# Designing an antibody Fv against an actinomycete monooxygenase

The target was a monooxygenase from Actinomycetes: MSVEDTPDASEITFVNRFTVHAEPEEFERVFADTAAFMTRQPGFVQHTLVRHAVKPDSYVNIARWRSEADLQLAVRQPEFQAHAAVLRTVSTSEPNVYRPVQERVSGGDGPGGR

The starting Fv, numbered sequentially along each chain, was: VH: QVQLQESGPGLVKPSETLSLTCTVSGFDVFYKNLHWVRQAPGKGLEWLGVIANFGETKYNTPFTSRLTISVDTSKNQFSLKLSSVTAADTAVYYCAREFDGAFLHWGQGTLVTVSS VL: EIVLTQSPDFQSVTPKEKVTITCRASQSVSKLLHWYQQKPDQSPKLLIKHASELESGIPSRFSGSGSGTDFTLTINSLEAEDAATYYCQQHKNSPWTFGQGTKLEIK

This is the structural model for those sequences.
Amino acid sequence: MSVEDTPDASEITFVNRFTVHAEPEEFERVFADTAAFMTRQPGFVQHTLVRHAVKPDSYVNIARWRSEADLQLAVRQPEFQAHAAVLRTVSTSEPNVYRPVQERVSGGDGPGGR
Amino acid sequence: QVQLQESGPGLVKPSETLSLTCTVSGFDVFYKNLHWVRQAPGKGLEWLGVIANFGETKYNTPFTSRLTISVDTSKNQFSLKLSSVTAADTAVYYCAREFDGAFLHWGQGTLVTVSS
Amino acid sequence: EIVLTQSPDFQSVTPKEKVTITCRASQSVSKLLHWYQQKPDQSPKLLIKHASELESGIPSRFSGSGSGTDFTLTINSLEAEDAATYYCQQHKNSPWTFGQGTKLEIK
Repeated sequence: MSVEDTPDASEITFVNRFTVHAEPEEFERVFADTAAFMTRQPGFVQHTLVRHAVKPDSYVNIARWRSEADLQLAVRQPEFQAHAAVLRTVSTSEPNVYRPVQERVSGGDGPGGR
Repeated sequence: QVQLQESGPGLVKPSETLSLTCTVSGFDVFYKNLHWVRQAPGKGLEWLGVIANFGETKYNTPFTSRLTISVDTSKNQFSLKLSSVTAADTAVYYCAREFDGAFLHWGQGTLVTVSS
Repeated sequence: EIVLTQSPDFQSVTPKEKVTITCRASQSVSKLLHWYQQKPDQSPKLLIKHASELESGIPSRFSGSGSGTDFTLTINSLEAEDAATYYCQQHKNSPWTFGQGTKLEIK
């Protein structure tokens, strides 16, 4: 019986940096609606939306997907397109796709738990 | 290294369709906001439209019935089609990549002349 | 549509002088305004983004300021290679728009 201790070869980390030009609370509400859609999509794993510690108009969404193909299917849906259009009224963004090469979790179930 | 390069016919007849392609290297066209901007001879810059990351398009108001911007992710290209052209559409056409609302990377531009 | 009006349209300038170009928006664009330099037969080049952020590789003699409707591009100690046309651009509202341009020539 083998144990996998590396990320799935097809998994991607999607990193989207936002520059917000509306009130932060409005951006966060609009983003939450988008995230609610994305969390229901096949292949979604998890995300964290973070705000820059010093620059109040700078946010990053860090999301994991089982594959880039799953991400692309999700973002091509008309419902996502509607959410993205609303996000563009309050922000600009710079998305990038990464492949994980190292991953660690402190304590608990340990790094191999994936 | 990021590069954008416009290509297409330099001469188009009135009433026909102007068709241009921007070939991109250094980034994936699907994930970036990609714009077309033109400049008539001796005139200023005019924004035509955008294909946003993930494929949504927006066009400047005068062009909504004539302009199509699209991507070809397999060739890492995006394109412009402008139908029913007149002499007023004679311009240098630029493709550009947006970064936070600004046009950071530009192609070198291609002159398109509309003439019979 | 947000109209951007630059001033002046044209200015003849002397090297080492301080040059100021203004851009006025017909309604507030917050800080969502950018500046470009365009030399003859060349593509525009981004100088300043978000009103005041100098783009990497641009000489420090260029600076920008303003918010809302009134914006300024400043060139401290003009160099001969700064002869060009300068444009402001906003992205607050679609359609995105440019100013009409300001042409600087060296005396």

All structures and outcomes here were predicted by computation, and none was measured.

## Variant 1

With VH p.Asn53Gln and p.Glu56Asp in CDR-H2 and p.Phe99Arg in CDR-H3, predicted affinity rose. VH Arg99 lay against target Glu94, as the phenylalanine had, and added a salt bridge. VH Gln53 kept target Ser93 and Pro95 as partners but gave up hydrogen bonding to Arg88, while the shorter VH Asp56 left target Ala85 and retained the salt bridge to Arg88. The new charge pair was a plausible cause, though it was not isolated. All three changes were carried forward.

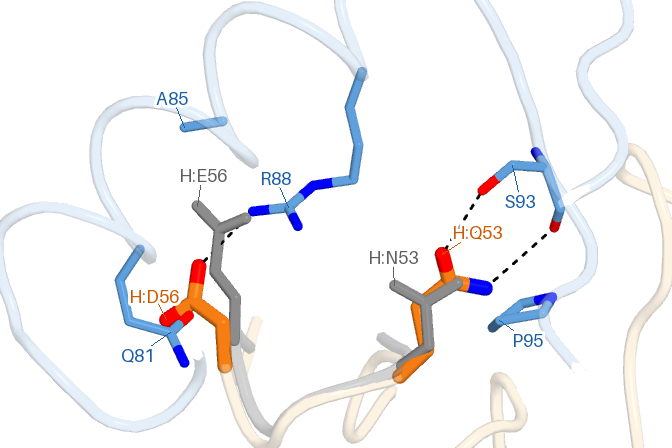
VH p.Asn53Gln and p.Glu56Asp are shown near target Arg88, Ser93 and Pro95, with old side chains gray, new ones orange and target residues blue. Each close-up shows one of several predicted models, with close polar atoms joined by dashes; the text follows the consensus of the predictions, so the two can differ.

## Variant 2

VH p.Asp28Arg and p.Lys32Arg, both in CDR-H1, made the modelled interaction stronger. VH Asp28 had placed a negative charge beside target Glu68, and arginine turned that likely repulsion into a salt bridge. VH Arg32 preserved the lysine's hydrogen bonds to target Asn96 and the Pro95 backbone, and restored a salt bridge to Glu94 seen in the starting design. Either change could have contributed, and both were kept.

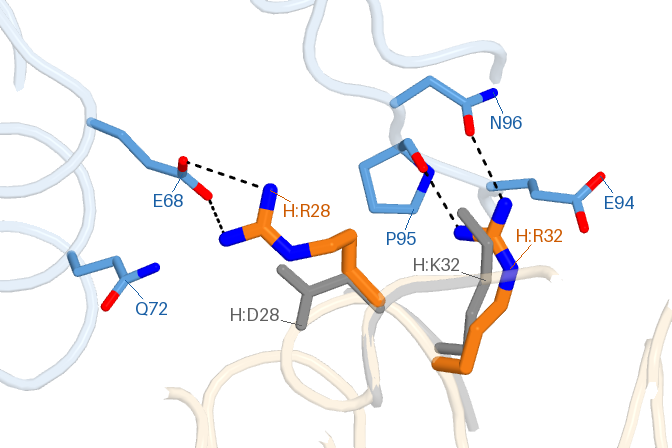
VH p.Lys32Arg and p.Asp28Arg are shown with target Glu68, Glu94, Pro95 and Asn96.

## Variant 3

On its own, VH p.Gln53Tyr ranked lower than the best design so far. Like glutamine, the tyrosine hydrogen-bonded to target Ser93 and touched Pro95, and it also bonded to Asn16. Its neighbour VH Phe54, however, lost contact with target Pro95, suggesting that the bulky ring disturbed the loop's fit.

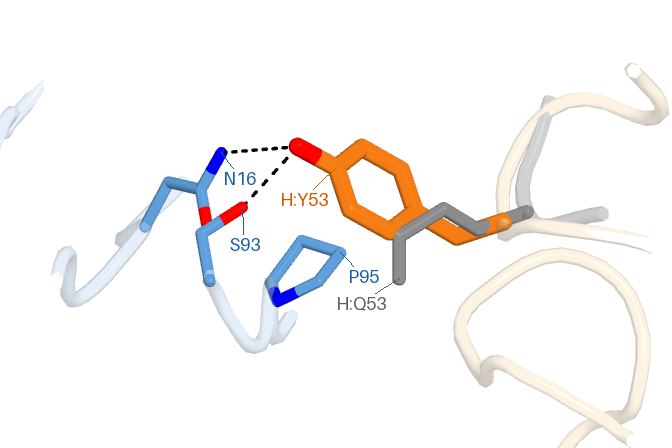
VH p.Gln53Tyr is shown beside target Asn16, Ser93 and Pro95.

## Variant 4

Combining VH p.Val29Ile and p.Arg32Lys in CDR-H1 with p.Asp56Gly in CDR-H2 sent computed binding sharply down. VH position 29 had no consistent target partner before or after, and VH Lys32 kept the arginine's polar interactions but not its packing against target Glu94. VH Gly56 exchanged the salt bridge to target Arg88 for a backbone hydrogen bond to Gln81. These modest differences did not explain so large a drop.

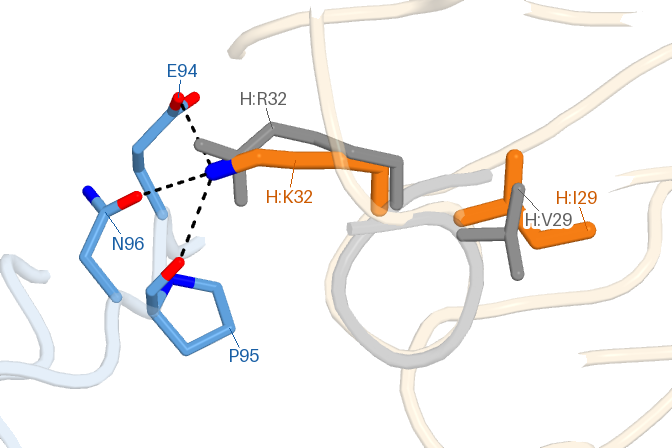
VH p.Arg32Lys and p.Val29Ile are drawn with target Glu94, Pro95 and Asn96.

## Variant 5

VH p.Gln53Asn and p.Arg99Ile came with VL p.His91Asn in CDR-L3, and predicted affinity fell. VH Asn53 stayed against target Pro95 without the hydrogen bond to Ser93, and the uncharged VH Ile99 could only brush target Glu94. VL Asn91 grazed target Thr92, where histidine had made no lasting contact. The missing salt bridge and hydrogen bond were both reasonable suspects.

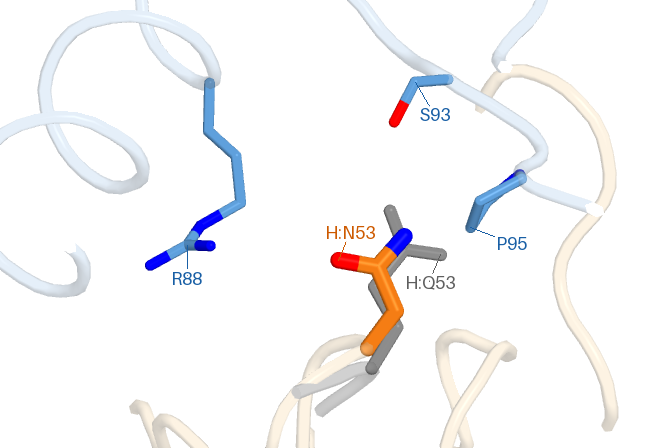
VH p.Gln53Asn is shown near target Arg88, Ser93 and Pro95.

## Variant 6

The CDR-H2 changes VH p.Phe54Tyr and p.Asp56Ser left computed binding about the same. VH Tyr54 sat among target Phe14, Val75, Phe80 and Pro95 just as phenylalanine had, and kept its backbone hydrogen bond to Gln81. VH Ser56 lost the salt bridge to target Arg88. The hydrophobic patch apparently accepted either ring, but neither change was adopted.

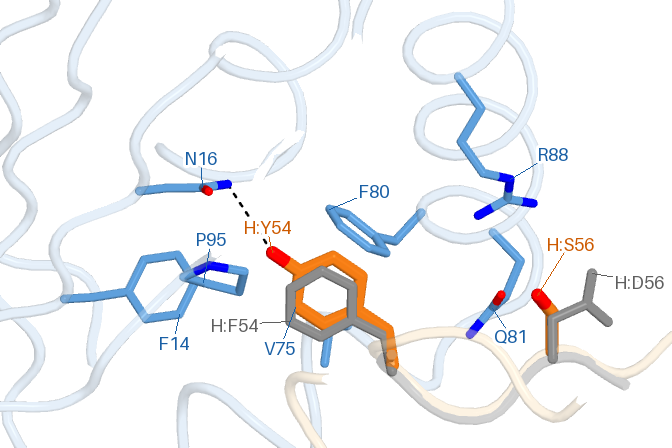
VH p.Phe54Tyr and p.Asp56Ser are shown with target Phe14, Val75, Phe80, Arg88 and Pro95.

## Variant 7

After the single CDR-H2 change VH p.Ala52Phe, predicted affinity was higher. Alanine had made no stable contact in the best design so far, whereas phenylalanine reached target Arg88. An aromatic face suits arginine's long, flat-tipped, positive side chain, which probably accounted for the gain. VH Asp100 also settled against target Thr92, and VL Leu32 against target His21. The change was carried forward.

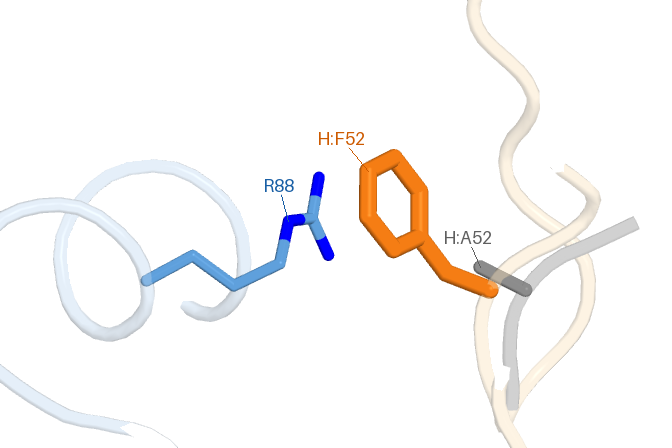
VH p.Ala52Phe is shown next to target Arg88.

## Variant 8

VH p.Gln53Tyr, now made beside VH Phe52, left the modelled interaction much weaker. This time the tyrosine lost the hydrogen bond to target Ser93 and lay against Phe80 and Pro95. VH Tyr31 and Phe54 both came away from target Pro95, and the former from target Phe14 too. A third consecutive aromatic residue seemed to crowd out rings that were already well placed.

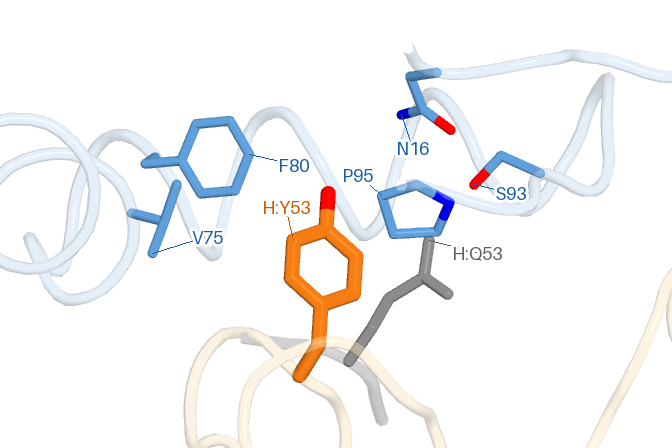
VH p.Gln53Tyr is drawn with target Phe80, Ser93 and Pro95.

## Variant 9

A variant carrying VH p.Phe54Val, p.Asp56Thr and, in CDR-H3, p.Gly101Ala ranked far lower. VH Val54 still touched target Val75 and Phe80 but lost Phe14, Pro95 and the backbone bond to Gln81. VH Thr56 rested on target Gln81 instead of pairing with Arg88, and VH Ala101 met target Thr92 more fully than glycine had. An underfilled hydrophobic patch was a likely cause, although the changes were not separated.

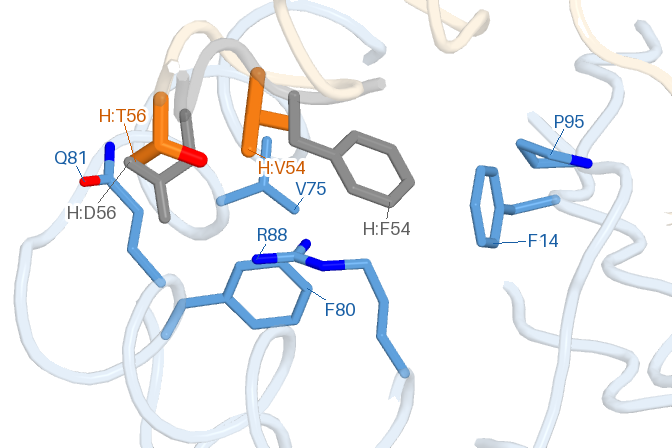
VH p.Phe54Val and p.Asp56Thr are shown among target Phe14, Val75, Phe80, Gln81, Arg88 and Pro95.

## Variant 10

With VH p.Phe54His alone, predicted affinity fell steeply. Histidine kept target Val75 and Phe80, touched Gln81 and Ala84, and hydrogen-bonded to Arg88, but it lost Phe14, Pro95 and the backbone bond to Gln81. The smaller, more polar ring appeared to be a poor substitute on this greasy surface, even with a new hydrogen bond.

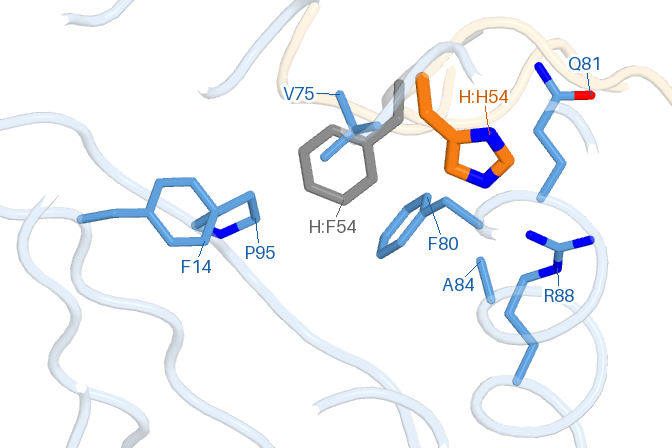
VH p.Phe54His is shown with target Phe14, Val75, Phe80, Ala84, Arg88 and Pro95.

## Variant 11

When VH p.Phe30Gln and p.Tyr31Val were made in CDR-H1, computed binding went far down. VH Phe30 had covered the target's helical residues Gln72, Val75 and Arg76, and glutamine found no regular partner. VH Tyr31 had lain against target Phe14, Pro95 and Val97 while hydrogen-bonding to Glu68 and Gln72, whereas valine merely skimmed Pro95. Losing so much aromatic surface probably caused the drop, though each ring's share was unknown.

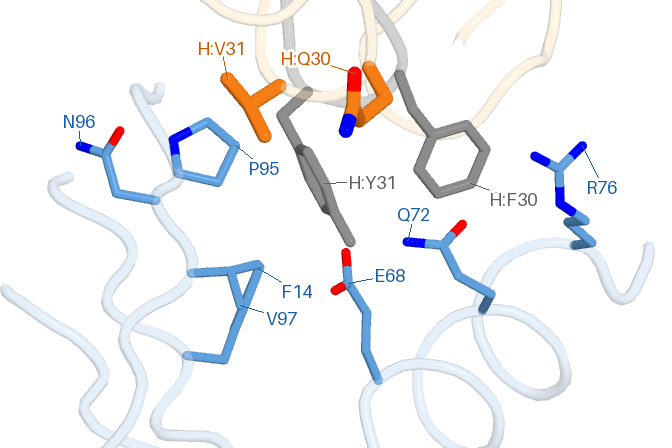
VH p.Tyr31Val and p.Phe30Gln are drawn near target Phe14, Glu68, Gln72, Arg76, Pro95 and Val97.

## Variant 12

Together, VH p.Arg28Tyr, p.Phe52Leu and the CDR-H3 change p.Arg97Gln weakened the modelled interaction. VH Tyr28 lost the salt bridge to target Glu68, and VH Gln97 lost the one to target Glu94. VH Leu52 still leaned on target Arg88. The contacts therefore pointed toward the removal of positive charge, without excluding a cost from the leucine.

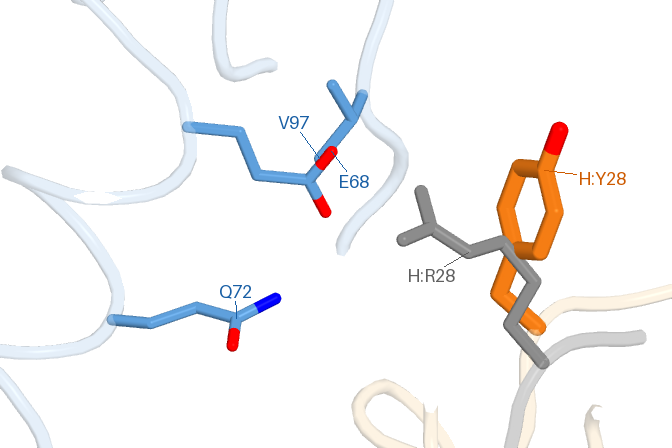
VH p.Arg28Tyr is shown with target Glu68, Gln72 and Val97.

## Variant 13

For VH p.Tyr31Leu, p.Gln53Val and p.Arg97Tyr, spread across the three VH CDRs, predicted affinity was much lower. VH Leu31 lay along target Pro95, Asn96 and Val97 but missed Phe14 and could not hydrogen-bond to Glu68 or Gln72. VH Val53 lost the bond to target Ser93, and VH Tyr97 the salt bridge to target Glu94. Each change removed a polar interaction, and the remaining packing apparently could not compensate.

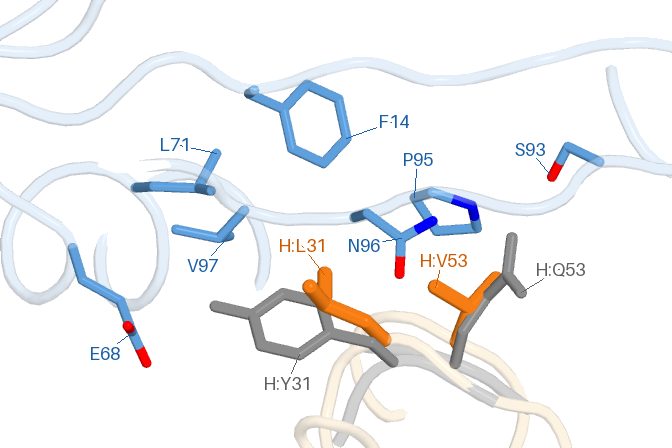
VH p.Tyr31Leu and p.Gln53Val are shown beside target Phe14, Glu68, Ser93, Pro95 and Val97.

## Variant 14

VH p.Arg28Gly, p.Tyr31Thr and p.Arg97Asn gave a variant that ranked far below the best design so far. VH Gly28 and Asn97 no longer engaged the target, leaving its Glu68 and Glu94 without those salt bridges. Of the tyrosine's partners, VH Thr31 retained only target Pro95. These small, neutral residues presumably lacked both the reach and the charge for this surface.

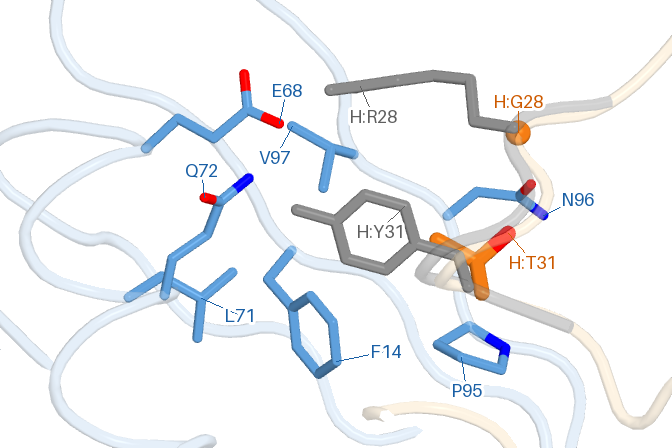
VH p.Tyr31Thr and p.Arg28Gly are drawn with target Phe14, Glu68, Gln72, Pro95 and Val97.

## Variant 15

VH p.Arg32Phe by itself brought a large fall in predicted affinity. Arginine had paired with target Glu94 and hydrogen-bonded to Asn96 and the Pro95 backbone. Phenylalanine, with neither charge nor side-chain donors, made only glancing contact with this strand. VH Arg97 also lost its salt bridge to target Glu94, and VH Phe54 left target Pro95, suggesting that the disturbance spread to the other loops.

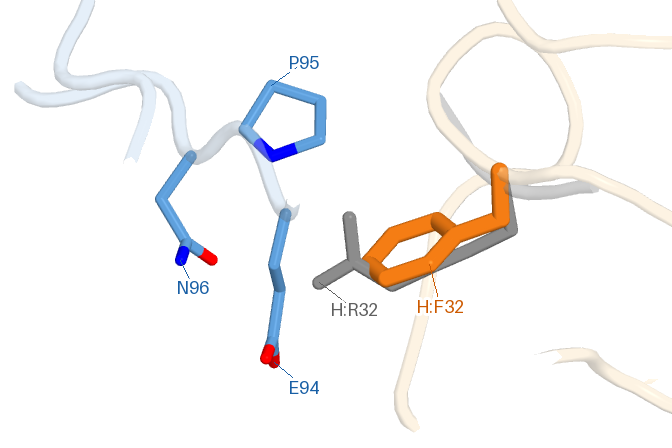
VH p.Arg32Phe is shown near target Glu94, Pro95 and Asn96.

## Variant 16

With only VH p.Asp56Ser, computed binding was essentially unchanged. Serine replaced the salt bridge to target Arg88 with a hydrogen bond to Gln81. Taken with variant 6, this implied that the salt bridge was dispensable. The best design so far kept its aspartate.

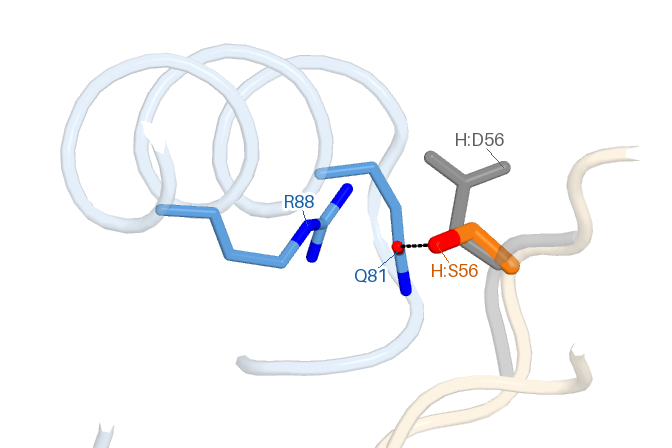
VH p.Asp56Ser is shown with target Gln81 and Arg88.

## Variant 17

VH p.Arg32Tyr and p.Asp56Ser were joined by VL p.Leu32His in CDR-L1, and the modelled interaction became much weaker. VH Tyr32 kept the hydrogen bonds to target Pro95 and Asn96 but lost the salt bridge to Glu94. VH Ser56 hydrogen-bonded to target Arg88, and VL His32 lost the leucine's contact with target His21. Since the serine alone had been neutral, the cost probably came from one or both of the other changes.

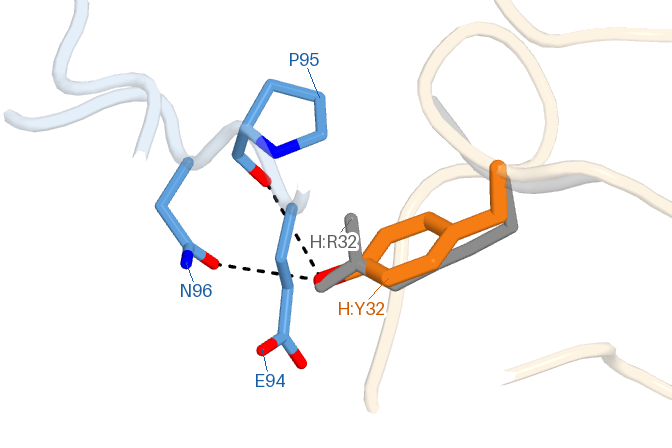
VH p.Arg32Tyr is drawn beside target Glu94, Pro95 and Asn96.

## The final design

Variant 7 was the best overall and ranked far higher than the start, with a confidently predicted interface. It carried VH p.Asp28Arg, p.Lys32Arg, p.Ala52Phe, p.Asn53Gln, p.Glu56Asp and p.Phe99Arg.

Its sequence was: VH: QVQLQESGPGLVKPSETLSLTCTVSGFRVFYRNLHWVRQAPGKGLEWLGVIFQFGDTKYNTPFTSRLTISVDTSKNQFSLKLSSVTAADTAVYYCARERDGAFLHWGQGTLVTVSS VL: EIVLTQSPDFQSVTPKEKVTITCRASQSVSKLLHWYQQKPDQSPKLLIKHASELESGIPSRFSGSGSGTDFTLTINSLEAEDAATYYCQQHKNSPWTFGQGTKLEIK

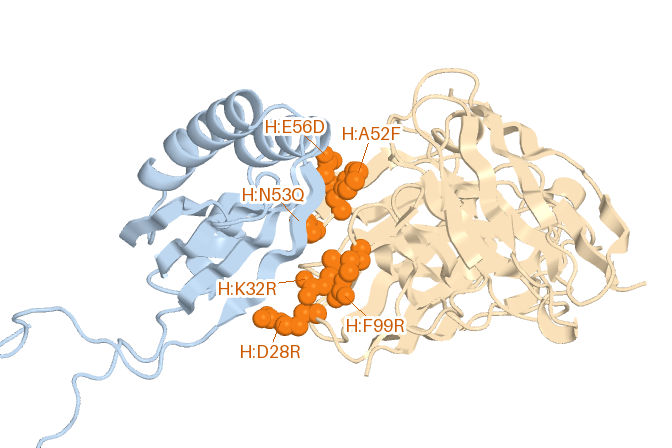
The whole final complex is shown with the target pale blue, the binder pale orange and the side chains that differ from the start as orange spheres.

## What this target wants from a binder

The predictions favored an interface carried by the VH loops, with positive charge facing the target's glutamates: VH Arg28 at target Glu68, and VH Arg32, Arg97 and Arg99 around target Glu94. The evidence was most direct for VH Arg32, the only one of these changed alone.

They also favored aromatic rings on the target's hydrophobic surface. VH position 54 did best with phenylalanine or tyrosine against target Phe14, Val75, Phe80 and Pro95. VH Tyr31 combined packing with hydrogen bonds, and VH Phe30 covered the nearby helix, though both were changed only in combinations. VH Phe52 suited target Arg88, and the slender, polar VH Gln53 suited target Ser93. VH position 56 accepted aspartate or serine.

The predictions argued against an acidic residue beside target Glu68, neutral replacements for the arginines, tyrosine at VH 53, and smaller side chains at VH 30, 31 or 54, even where a replacement made new contacts of its own.